Side-chain replacements in an antibody against an Asp23/Gls24 family protein

The starting design is an antibody Fv modelled against helical stretches and adjoining loops of its target, an Asp23/Gls24 family envelope stress response protein from Actinomycetota. Every structure and outcome here comes from prediction, and none has been measured.

Target: MKAVSLNIFQDKKLIALAVESAVDKMKGVLLTRVRAVGESYPYSPDVPGVWVHGPDREGRYTVDIYVTLAVSGTTIPEMANRLRAEIWEQLHKEGIDMADRVTSVDIYVEDLVLAV

Starting design: VH: QVQLTESGPGLVAPSQSLSITCTVSGFDFFFYAVHWVRQPPGKGLEWLVVIYFNGSTHYNSALKSRLSISKDNSKSQVFLKMNSLQTDDTAMYYCARLRHGNYWGQGTTLTVSS VL: DIELTQSPATLSVTPGDSVSLSCRASQSVSDNLHWYQQKSHESPRLLIKYADRLESGIPSRFSGSGSGTDFTLSINSVETEDFGMYFCQQDYDNPQTFGGGTKLEIK

Predicted structure:
Amino acid sequence: MKAVSLNIFQDKKLIALAVESAVDKMKGVLLTRVRAVGESYPYSPDVPGVWVHGPDREGRYTVDIYVTLAVSGTTIPEMANRLRAEIWEQLHKEGIDMADRVTSVDIYVEDLVLAV
Amino acid sequence: QVQLTESGPGLVAPSQSLSITCTVSGFDFFFYAVHWVRQPPGKGLEWLVVIYFNGSTHYNSALKSRLSISKDNSKSQVFLKMNSLQTDDTAMYYCARLRHGNYWGQGTTLTVSS
Amino acid sequence: DIELTQSPATLSVTPGDSVSLSCRASQSVSDNLHWYQQKSHESPRLLIKYADRLESGIPSRFSGSGSGTDFTLSINSVETEDFGMYFCQQDYDNPQTFGGGTKLEIK
């Protein structure tokens, strides 16, 4: 039997892990503190700074990501676009069949630091 | 804490089949891909196969016809099978979780000898 | 399949020397290149992930650089515990692959 989607908790944790992989790969991006208070769930607390919302009636999710950026030789919008692209790549590479069901990734820059 | 432990037969005759088990603890096994990697004595590392959370797999191209992998989420176990063993399949066999941390088992030695 | 070619095959050094190990990919692997250390009778140990990110717990004398096809692992002031095998690994594409390794040995 092919596992398409087991439940909301599993979906949200798998999406959050894909985001963690993208942040881990990408230079100059750190996840910051979770703004999770008041959101119902289920989601994994293992990935602070990532919020996965949904699903909607069509089974689709949206993602909010809270980051600190270390900017060097590029712009904040360009870094955000590269992070979105990497997240889409990781959704495909994590063995997750949910890339088409994530409709938006919104990136909230909470702090900037000088590149080290 | 995160642990992976391999268990296998140790010694096998040529042309027989290998079956080794990776038992996992210390993390929610369902969410993580597990890899198998082998190392012949005195030689380098050779990647064999990955199994993802949803059961999908990718195999080493040269060994694909002889390898299969499966898992049992309820037992937190991954099973590697290899057919038509030859003496050059003698190696240490590792299971590993390579993403979201990097964790390897201690390995299990397979010797293929008549 | 993406081939990884490591050079040199063996590098003989004295403690305190600084060294660089090379890994060349047969096609671009972006930044998906990782470096491992392996000592005799031990499992591999991740040193550097994504070309240049130091893994937690790894001494700062290790560093990595490169992208695409040409990658370097550097060890500043080699210590006696650093002798052993070093492997690069790519996970850009399946099947994943390892390089043939570089042996770092005492001169």
């Amino acid at each position: 039997m092919k596992a398409v989607s087991l439940n909301i908790f599993q979906d949200k944790k798998l999406i959050a892990l894909a985001v963690e992989s993208a942040v881990d790969k990408m230079k100059g991006v750190l996840l910051t503190r979770v703004r999770a208070v008041g959101e119902s769930y289920p989601y994994s607390p293992d990935v602070p700074g990532v919020w996965v919302h949904g699903p909607d009636r069509e089974g689709r999710y949206t993602v909010d990501i809270y980051v600190t950026l270390a900017v060097s030789g590029t712009t904040i919008p360009e870094m955000a676009n590269r992070l979105r692209a990497e997240i889409w790549e990781q959704l495909h590479k994590e063995g997750i069949d949910m890339a088409d069901r994530v409709t938006s990734v919104d990136i909230y820059v909470e702090d900037l630091v000088l590149a080290v | 804490q995160v642990q992976l432990t391999e268990s296998g037969p140790g010694l096998v005759a040529p042309s027989q089949s290998l079956s080794i088990t990776c038992t996992v603890s210390g993390f929610d096994f369902f969410f993580y891909a597990v890899h198998w990697v082998r190392q012949p004595p005195g030689k380098g590392l050779e990647w064999l196969v990955v199994i993802y959370f949803n059961g999908s797999t990718h195999y080493n191209s040269a060994l694909k016809s002889r390898l299969s992998i499966s898992k049992d989420n309820s037992k937190s176990q991954v099973f590697l099978k290899m057919n038509s063993l030859q003496t050059d399949d003698t190696a240490m066999y590792y299971c590993a979780r390579l993403r979201h941390g990097n964790y390897w088992g201690q390995g299990t030695t397979l010797t293929v000898s008549s | 399949d993406i081939e990884l070619t490591q050079s040199p095959a063996t590098l003989s050094v004295t403690p305190g020397d600084s060294v660089s190990l090379s890994c060349r990919a047969s096609q671009s692997v972006s930044d998906n290149l990782h470096w491992y250390q392996q000592k005799s009778h031990e499992s591999p140990r991740l040193l550097i992930k994504y070309a240049d990110r130091l893994e937690s717990g790894i001494p700062s004398r290790f560093s990595g650089s490169g992208s695409g096809t040409d990658f370097t692992l550097s060890i500043n002031s080699v210590e006696t515990e650093d002798f052993g095998m070093y492997f690069c690994q790519q996970d850009y594409d399946n099947p994943q692959t390892f390089g043939g390794g570089t042996k770092l040995e005492i001169k």

Numbering runs sequentially along each chain, not by an antibody scheme. Heavy-chain Phe31, Tyr32 and Phe53 cover a hydrophobic patch around target Leu14, Leu17 and Ile96, while heavy-chain Arg99 and His100 reach polar residues including target Ser21 and Glu94. The light chain mainly meets target Val23 to Lys27, where a helix gives way to a loop. Each round modifies the best design so far, called the parent.

In round 1, what comes of heavy-chain Phe53→Tyr / light-chain Arg53→Leu? The pair ranks far worse than the parent and is dropped. The phenylalanine, in CDR-H2, lies against target Leu14, Gly95 and Ile96, and the arginine, in CDR-L2, hydrogen-bonds to the backbone of target Val23, Asp24 and Met26. A leucine side chain cannot make such bonds, which may matter, but the variant has no reliable pose and the two effects cannot be separated.

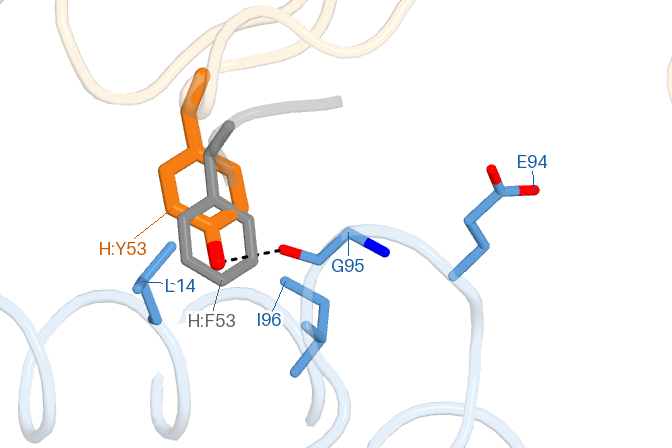
Heavy-chain Phe53→Tyr, with the old side chain gray, the new one orange, and target Leu14, Glu94, Gly95 and Ile96 blue. Each close-up shows one of several predicted models, with close polar atoms joined by dashes; the text counts only contacts that most of the models share.

How does light-chain Asp52→Ile fare in round 2? It comes out behind in the prediction, so the aspartate stays. This CDR-L2 residue forms a salt bridge with target Lys27. Isoleucine still touches that lysine but carries no charge, suggesting that nonpolar contact is a poor substitute for the ion pair.

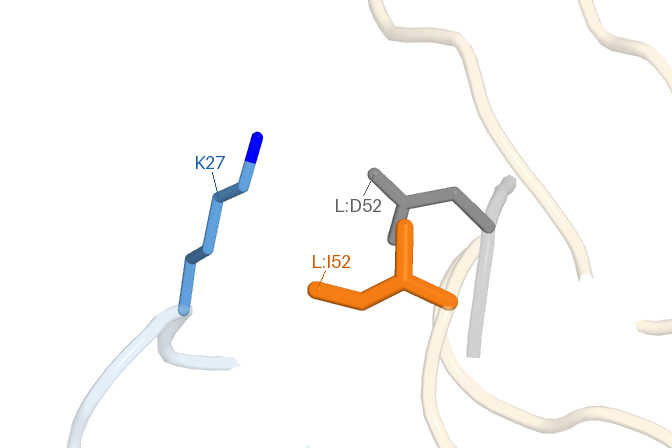
Light-chain Asp52→Ile beside target Lys27.

What does light-chain Asn32→Gln do in round 3? It ranks worse and is not kept. The CDR-L1 asparagine hydrogen-bonds to target Lys25, whereas the variant cannot be placed with confidence. Glutamine offers the same amide one carbon farther out, so the extra reach may fit poorly here.

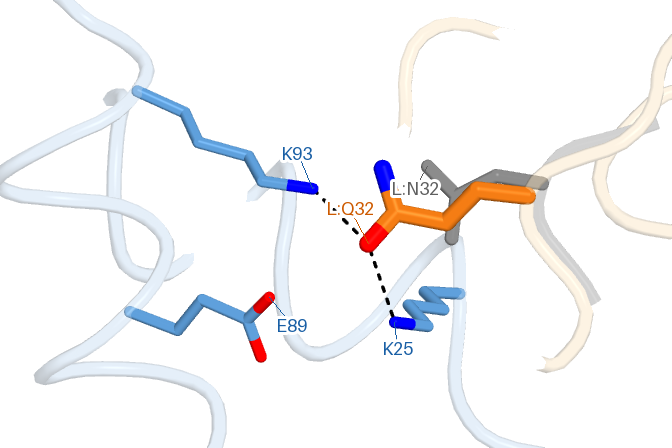
Light-chain Asn32→Gln with target Lys25, Glu89 and Lys93.

Where does heavy-chain Asp28→Gln / Tyr32→His leave the design in round 4? It falls far behind the parent in the prediction. Within CDR-H1, the aspartate only grazes target Lys13, while the tyrosine rests on target Leu17. A smaller, more polar histidine might cover that leucine less well, though without a dependable pose or separate tests neither replacement can be blamed.

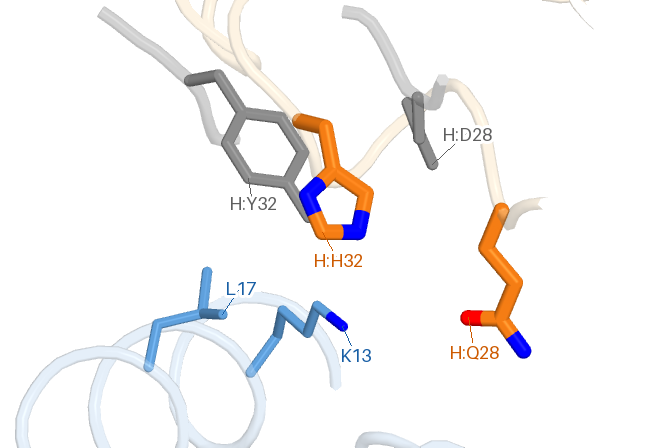
Heavy-chain Asp28→Gln / Tyr32→His with target Lys13 and Leu17.

In round 5, what follows from heavy-chain Arg99→Gln / His100→Leu? The modelled interface deteriorates sharply, and the parent stands. In CDR-H3, the arginine hydrogen-bonds to target Ser21 and Gln90 and forms a salt bridge with Glu94. The histidine lies against target Leu17 and Ser21 and hydrogen-bonds to Glu20, Ser21 and Glu94. The variant finds no convincing placement, plausibly because this polar network loses both a positive charge and the histidine's ring nitrogens.

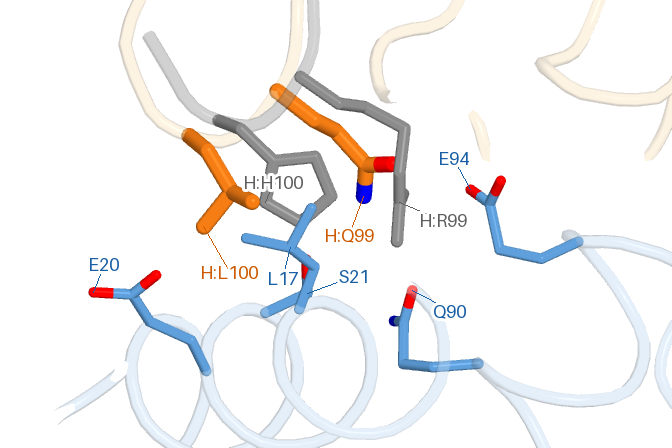
Heavy-chain Arg99→Gln / His100→Leu among target Leu17, Glu20, Ser21, Gln90 and Glu94.

What is the effect of heavy-chain Phe31→Trp / light-chain Lys49→Thr in round 6? The pair is predicted to be strongly deleterious and is set aside. The CDR-H1 phenylalanine nestles among target Phe9, Gln10, Lys13 and Leu14, and the framework lysine forms a salt bridge with target Asp24. Tryptophan may be too bulky, and threonine gives up the charge. Either could account for the variant's uncertain pose.

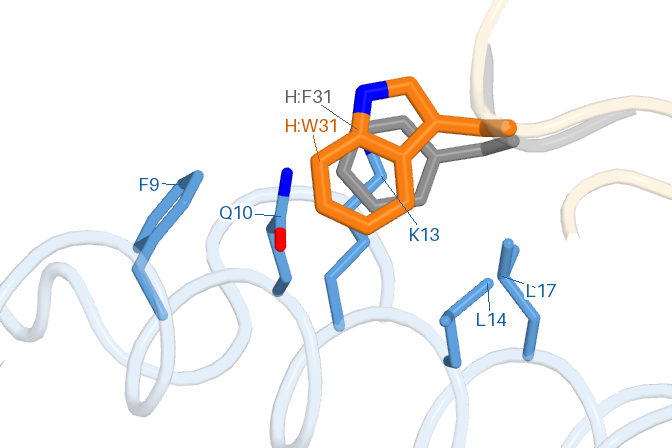
Heavy-chain Phe31→Trp with target Phe9, Gln10, Lys13, Leu14 and Leu17.

How does round 7, heavy-chain Tyr52→Gln / light-chain Tyr50→Gln, compare with the parent? It ranks far worse, and both tyrosines remain. The heavy-chain ring leans on target Glu94. The light-chain tyrosine lies across target Asp24 and Lys25, with its backbone hydrogen-bonded to Lys27. Flexible glutamines probably cannot supply the same broad surfaces, although no trustworthy model shows where they sit.

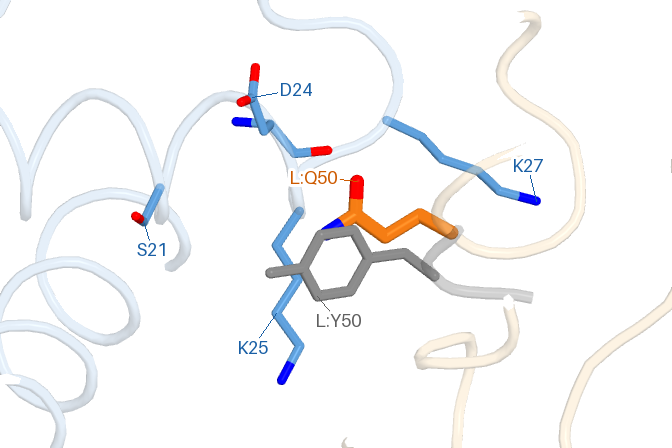
Light-chain Tyr50→Gln near target Ser21, Asp24, Lys25 and Lys27.

What about heavy-chain Asn102→Gly / light-chain Asn94→Gln in round 8? The prediction puts this variant far behind, and it is discarded. Neither asparagine, in CDR-H3 and CDR-L3 respectively, touches the target consistently, yet the variant has no well-defined pose. The contacts do not explain this result.

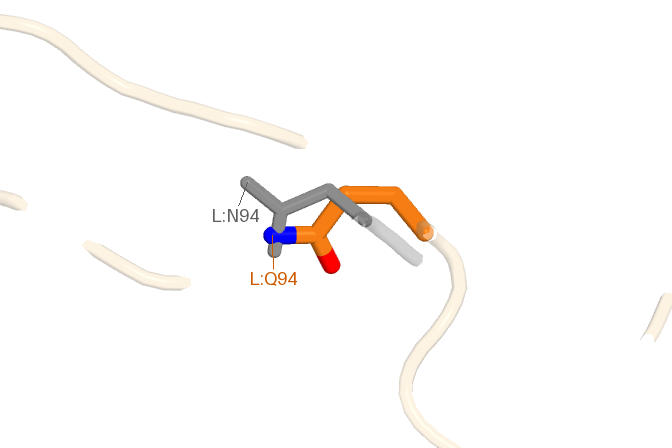
Light-chain Asn94→Gln laid onto the parent's pose, with no target residue close enough to draw.

In round 9, how does heavy-chain Phe53→Trp perform? It is predicted to be about neutral, and the parent is retained. Tryptophan keeps the contact with target Leu14 but loses those with Gly95 and Ile96, and heavy-chain His100 loses its hydrogen bond to target Glu94. The site seems to tolerate a larger ring without rewarding it.

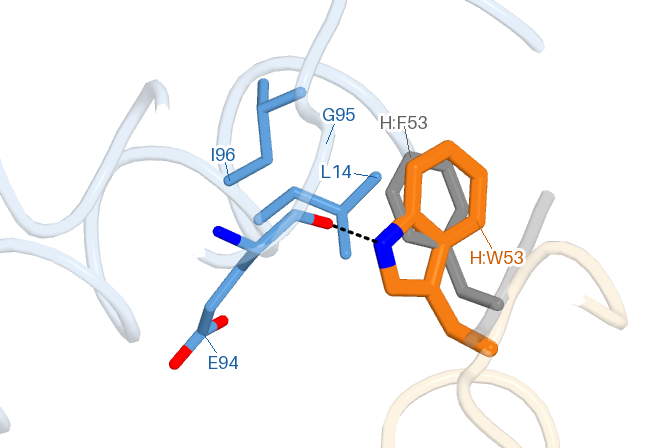
Heavy-chain Phe53→Trp with target Leu14, Glu94, Gly95 and Ile96.

What happens with light-chain Arg53→Phe in round 10? The design ranks far worse and is dropped. A phenyl ring cannot replace the arginine's hydrogen bonds to the backbone of target Val23, Asp24 and Met26, and no credible complex emerges. The end of a helix typically exposes carbonyl oxygens, so this position probably needs a positively charged donor. That also fits the leucine result in round 1.

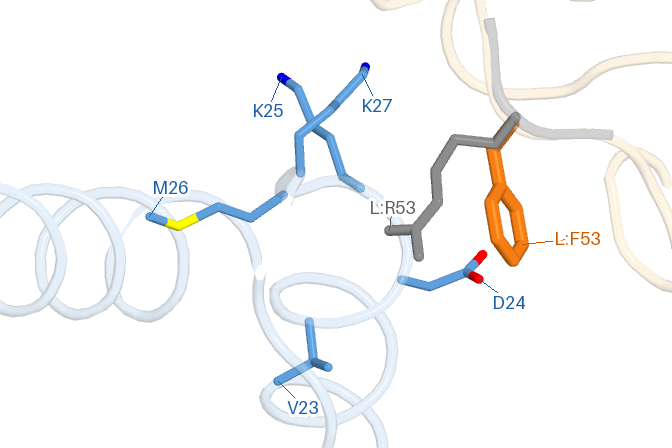
Light-chain Arg53→Phe laid onto the parent's pose, beside target Val23 through Lys27.

How does heavy-chain Phe30→Tyr / light-chain Arg53→Lys turn out in round 11? It ranks better and becomes the parent. The CDR-H1 tyrosine rests on target Gln10, as phenylalanine does. Lysine keeps the positive charge and the bonds to the backbone of target Asp24 and Met26, though not Val23. Hydrogen bonds also disappear between heavy-chain His100 and target Glu94, and between the light-chain Tyr92 backbone and target Lys93. These contacts do not explain the gain, and neither replacement can take sole credit.

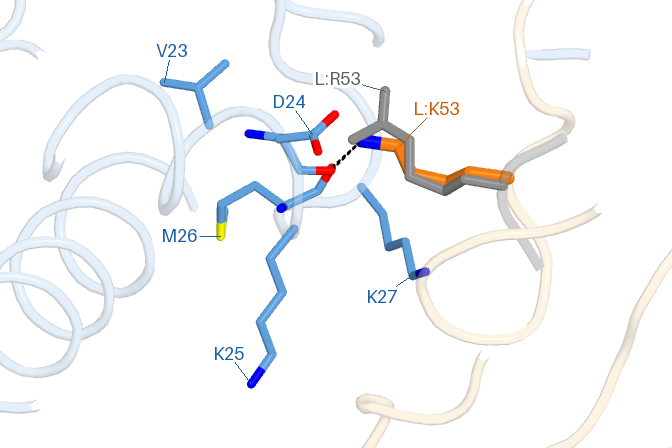
Light-chain Arg53→Lys beside target Val23 through Lys27.

In round 12, what does heavy-chain Phe53→Tyr do on its own? The modelled interface improves, and the replacement is carried forward. The ring still meets target Leu14 and Ile96, and the residue now hydrogen-bonds to both the backbone and side chain of target Asp97. Heavy-chain Asn54 also gains a bond to that aspartate, and heavy-chain His100 settles against target Glu20. The hydroxyl appears to suit the polar rim of the hydrophobic patch. This points toward the leucine as the trouble in round 1, although the parents differ.

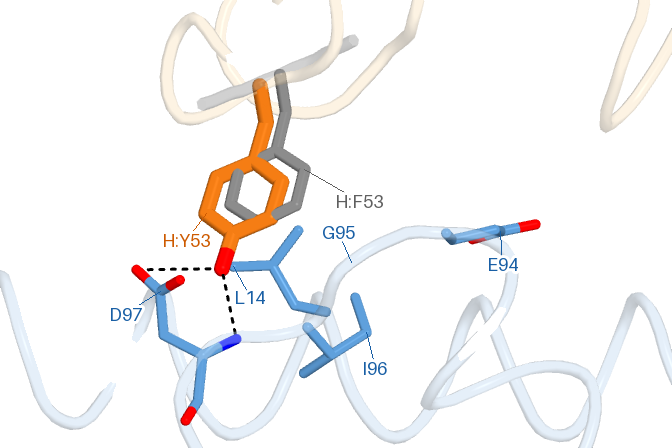
Heavy-chain Phe53→Tyr with target Leu14 and Glu94 through Asp97.

Where does round 13, heavy-chain Tyr32→Val / light-chain Tyr50→Asn, rank? It ranks far worse than the parent, which stays. The replacements remove the rings lying on target Leu17 and on target Asp24 and Lys25, and the variant's placement is unresolved. As in rounds 4 and 7, lost aromatic surface is a plausible cause, but neither position is tested alone.

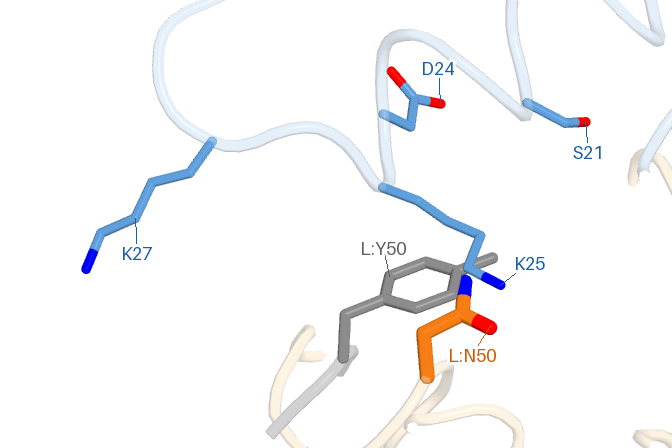
Light-chain Tyr50→Asn near target Ser21, Asp24, Lys25 and Lys27.

What results from heavy-chain Phe31→His / Arg99→Tyr in round 14? The modelled interface deteriorates greatly, so neither is kept. In this parent, the phenylalanine contacts target Gln10, Lys13, Leu14 and Leu17. The arginine bonds to target Gln90 and pairs with Glu94, despite the like charge of target Lys93 nearby. The new contacts cannot be read reliably, but poorer hydrophobic cover, loss of the salt bridge or both may be responsible.

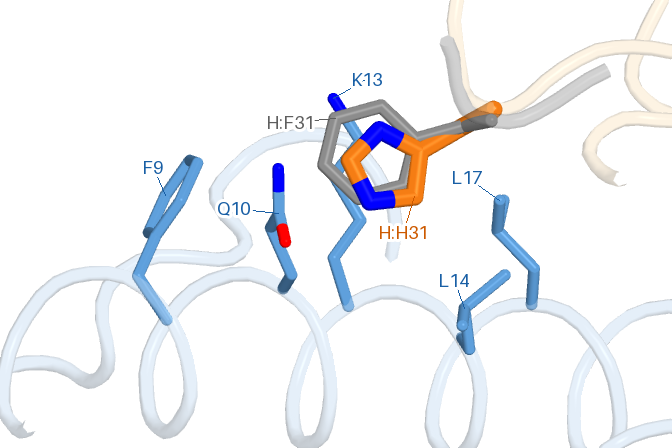
Heavy-chain Phe31→His with target Phe9, Gln10, Lys13, Leu14 and Leu17.

In round 15, how does heavy-chain Tyr30→Glu / light-chain Lys53→Arg fare? It comes out far behind in the prediction and is abandoned. Glutamate puts a charge in place of the ring on target Gln10, and arginine replaces the lysine bonded to the backbone of target Asp24 and Met26. No firm pose results. Since the starting design accommodates arginine, glutamate is the likelier cause, though that remains an inference.

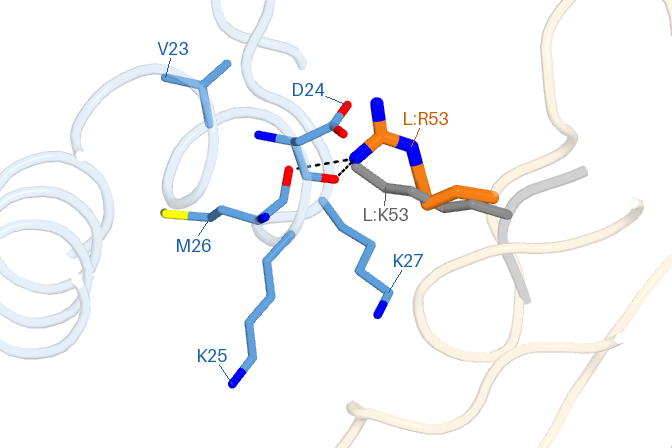
Light-chain Lys53→Arg beside target Val23 through Lys27.

What does light-chain Asn32→Asp / Tyr92→Lys bring in round 16? The pair is predicted to be beneficial, and both are kept. Aspartate, similar in size to asparagine, turns the hydrogen bond with target Lys25 into a salt bridge and also pairs with target Lys93, though it sits near the like-charged Glu89. In CDR-L3, a tyrosine that only brushes target Lys93 gives way to a lysine that pairs with Glu89, perhaps offsetting that repulsion. Heavy-chain Tyr52 gains a bond to the backbone of target Lys93 and contact with Glu94. Heavy-chain His100 recovers its bond to target Glu94 but no longer presses against Glu20. Better charge matching is a reasonable explanation for the two replacements together.

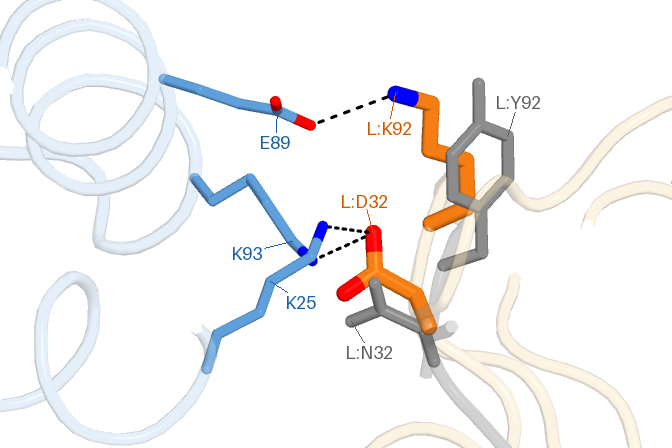
Light-chain Asn32→Asp / Tyr92→Lys with target Lys25, Glu89 and Lys93.

The best design overall comes from round 16 and carries heavy-chain Phe30→Tyr / Phe53→Tyr and light-chain Asn32→Asp / Arg53→Lys / Tyr92→Lys. It ranks far better than the start, and its interface is predicted with confidence.

Final design: VH: QVQLTESGPGLVAPSQSLSITCTVSGFDFYFYAVHWVRQPPGKGLEWLVVIYYNGSTHYNSALKSRLSISKDNSKSQVFLKMNSLQTDDTAMYYCARLRHGNYWGQGTTLTVSS VL: DIELTQSPATLSVTPGDSVSLSCRASQSVSDDLHWYQQKSHESPRLLIKYADKLESGIPSRFSGSGSGTDFTLSINSVETEDFGMYFCQQDKDNPQTFGGGTKLEIK

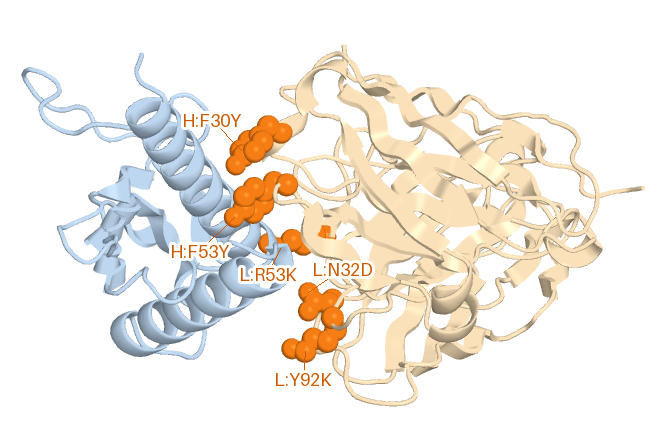
The whole final complex, with the target pale blue, the binder pale orange, and side chains that differ from the start as orange spheres.

On the heavy chain, the predictions favor aromatic residues at positions 30 to 32, over target Gln10, Leu14 and Leu17, and tyrosine at 52 against target Glu94. Heavy-chain Tyr53 combines hydrophobic contact with hydrogen bonds to target Asp97, supported by its neighbor Asn54. Heavy-chain Arg99 and His100 supply charge and hydrogen bonds to target Glu20, Ser21, Gln90 and Glu94.

On the light chain, they favor complementary charges: Asp32 for target Lys25 and Lys93, Lys49 for target Asp24, Asp52 for target Lys27, Asp91 for target Lys93, and Lys92 for target Glu89. At the helix end they favor the ring of light-chain Tyr50 and a positive donor such as light-chain Lys53. They disfavor hydrophobic side chains at light-chain 52 and 53 and a longer amide at light-chain 32. Less certainly, since the evidence comes from paired replacements, they also disfavor removing the contacting rings, stripping the polar network from CDR-H3, or changing heavy-chain Asn102 and light-chain Asn94 together.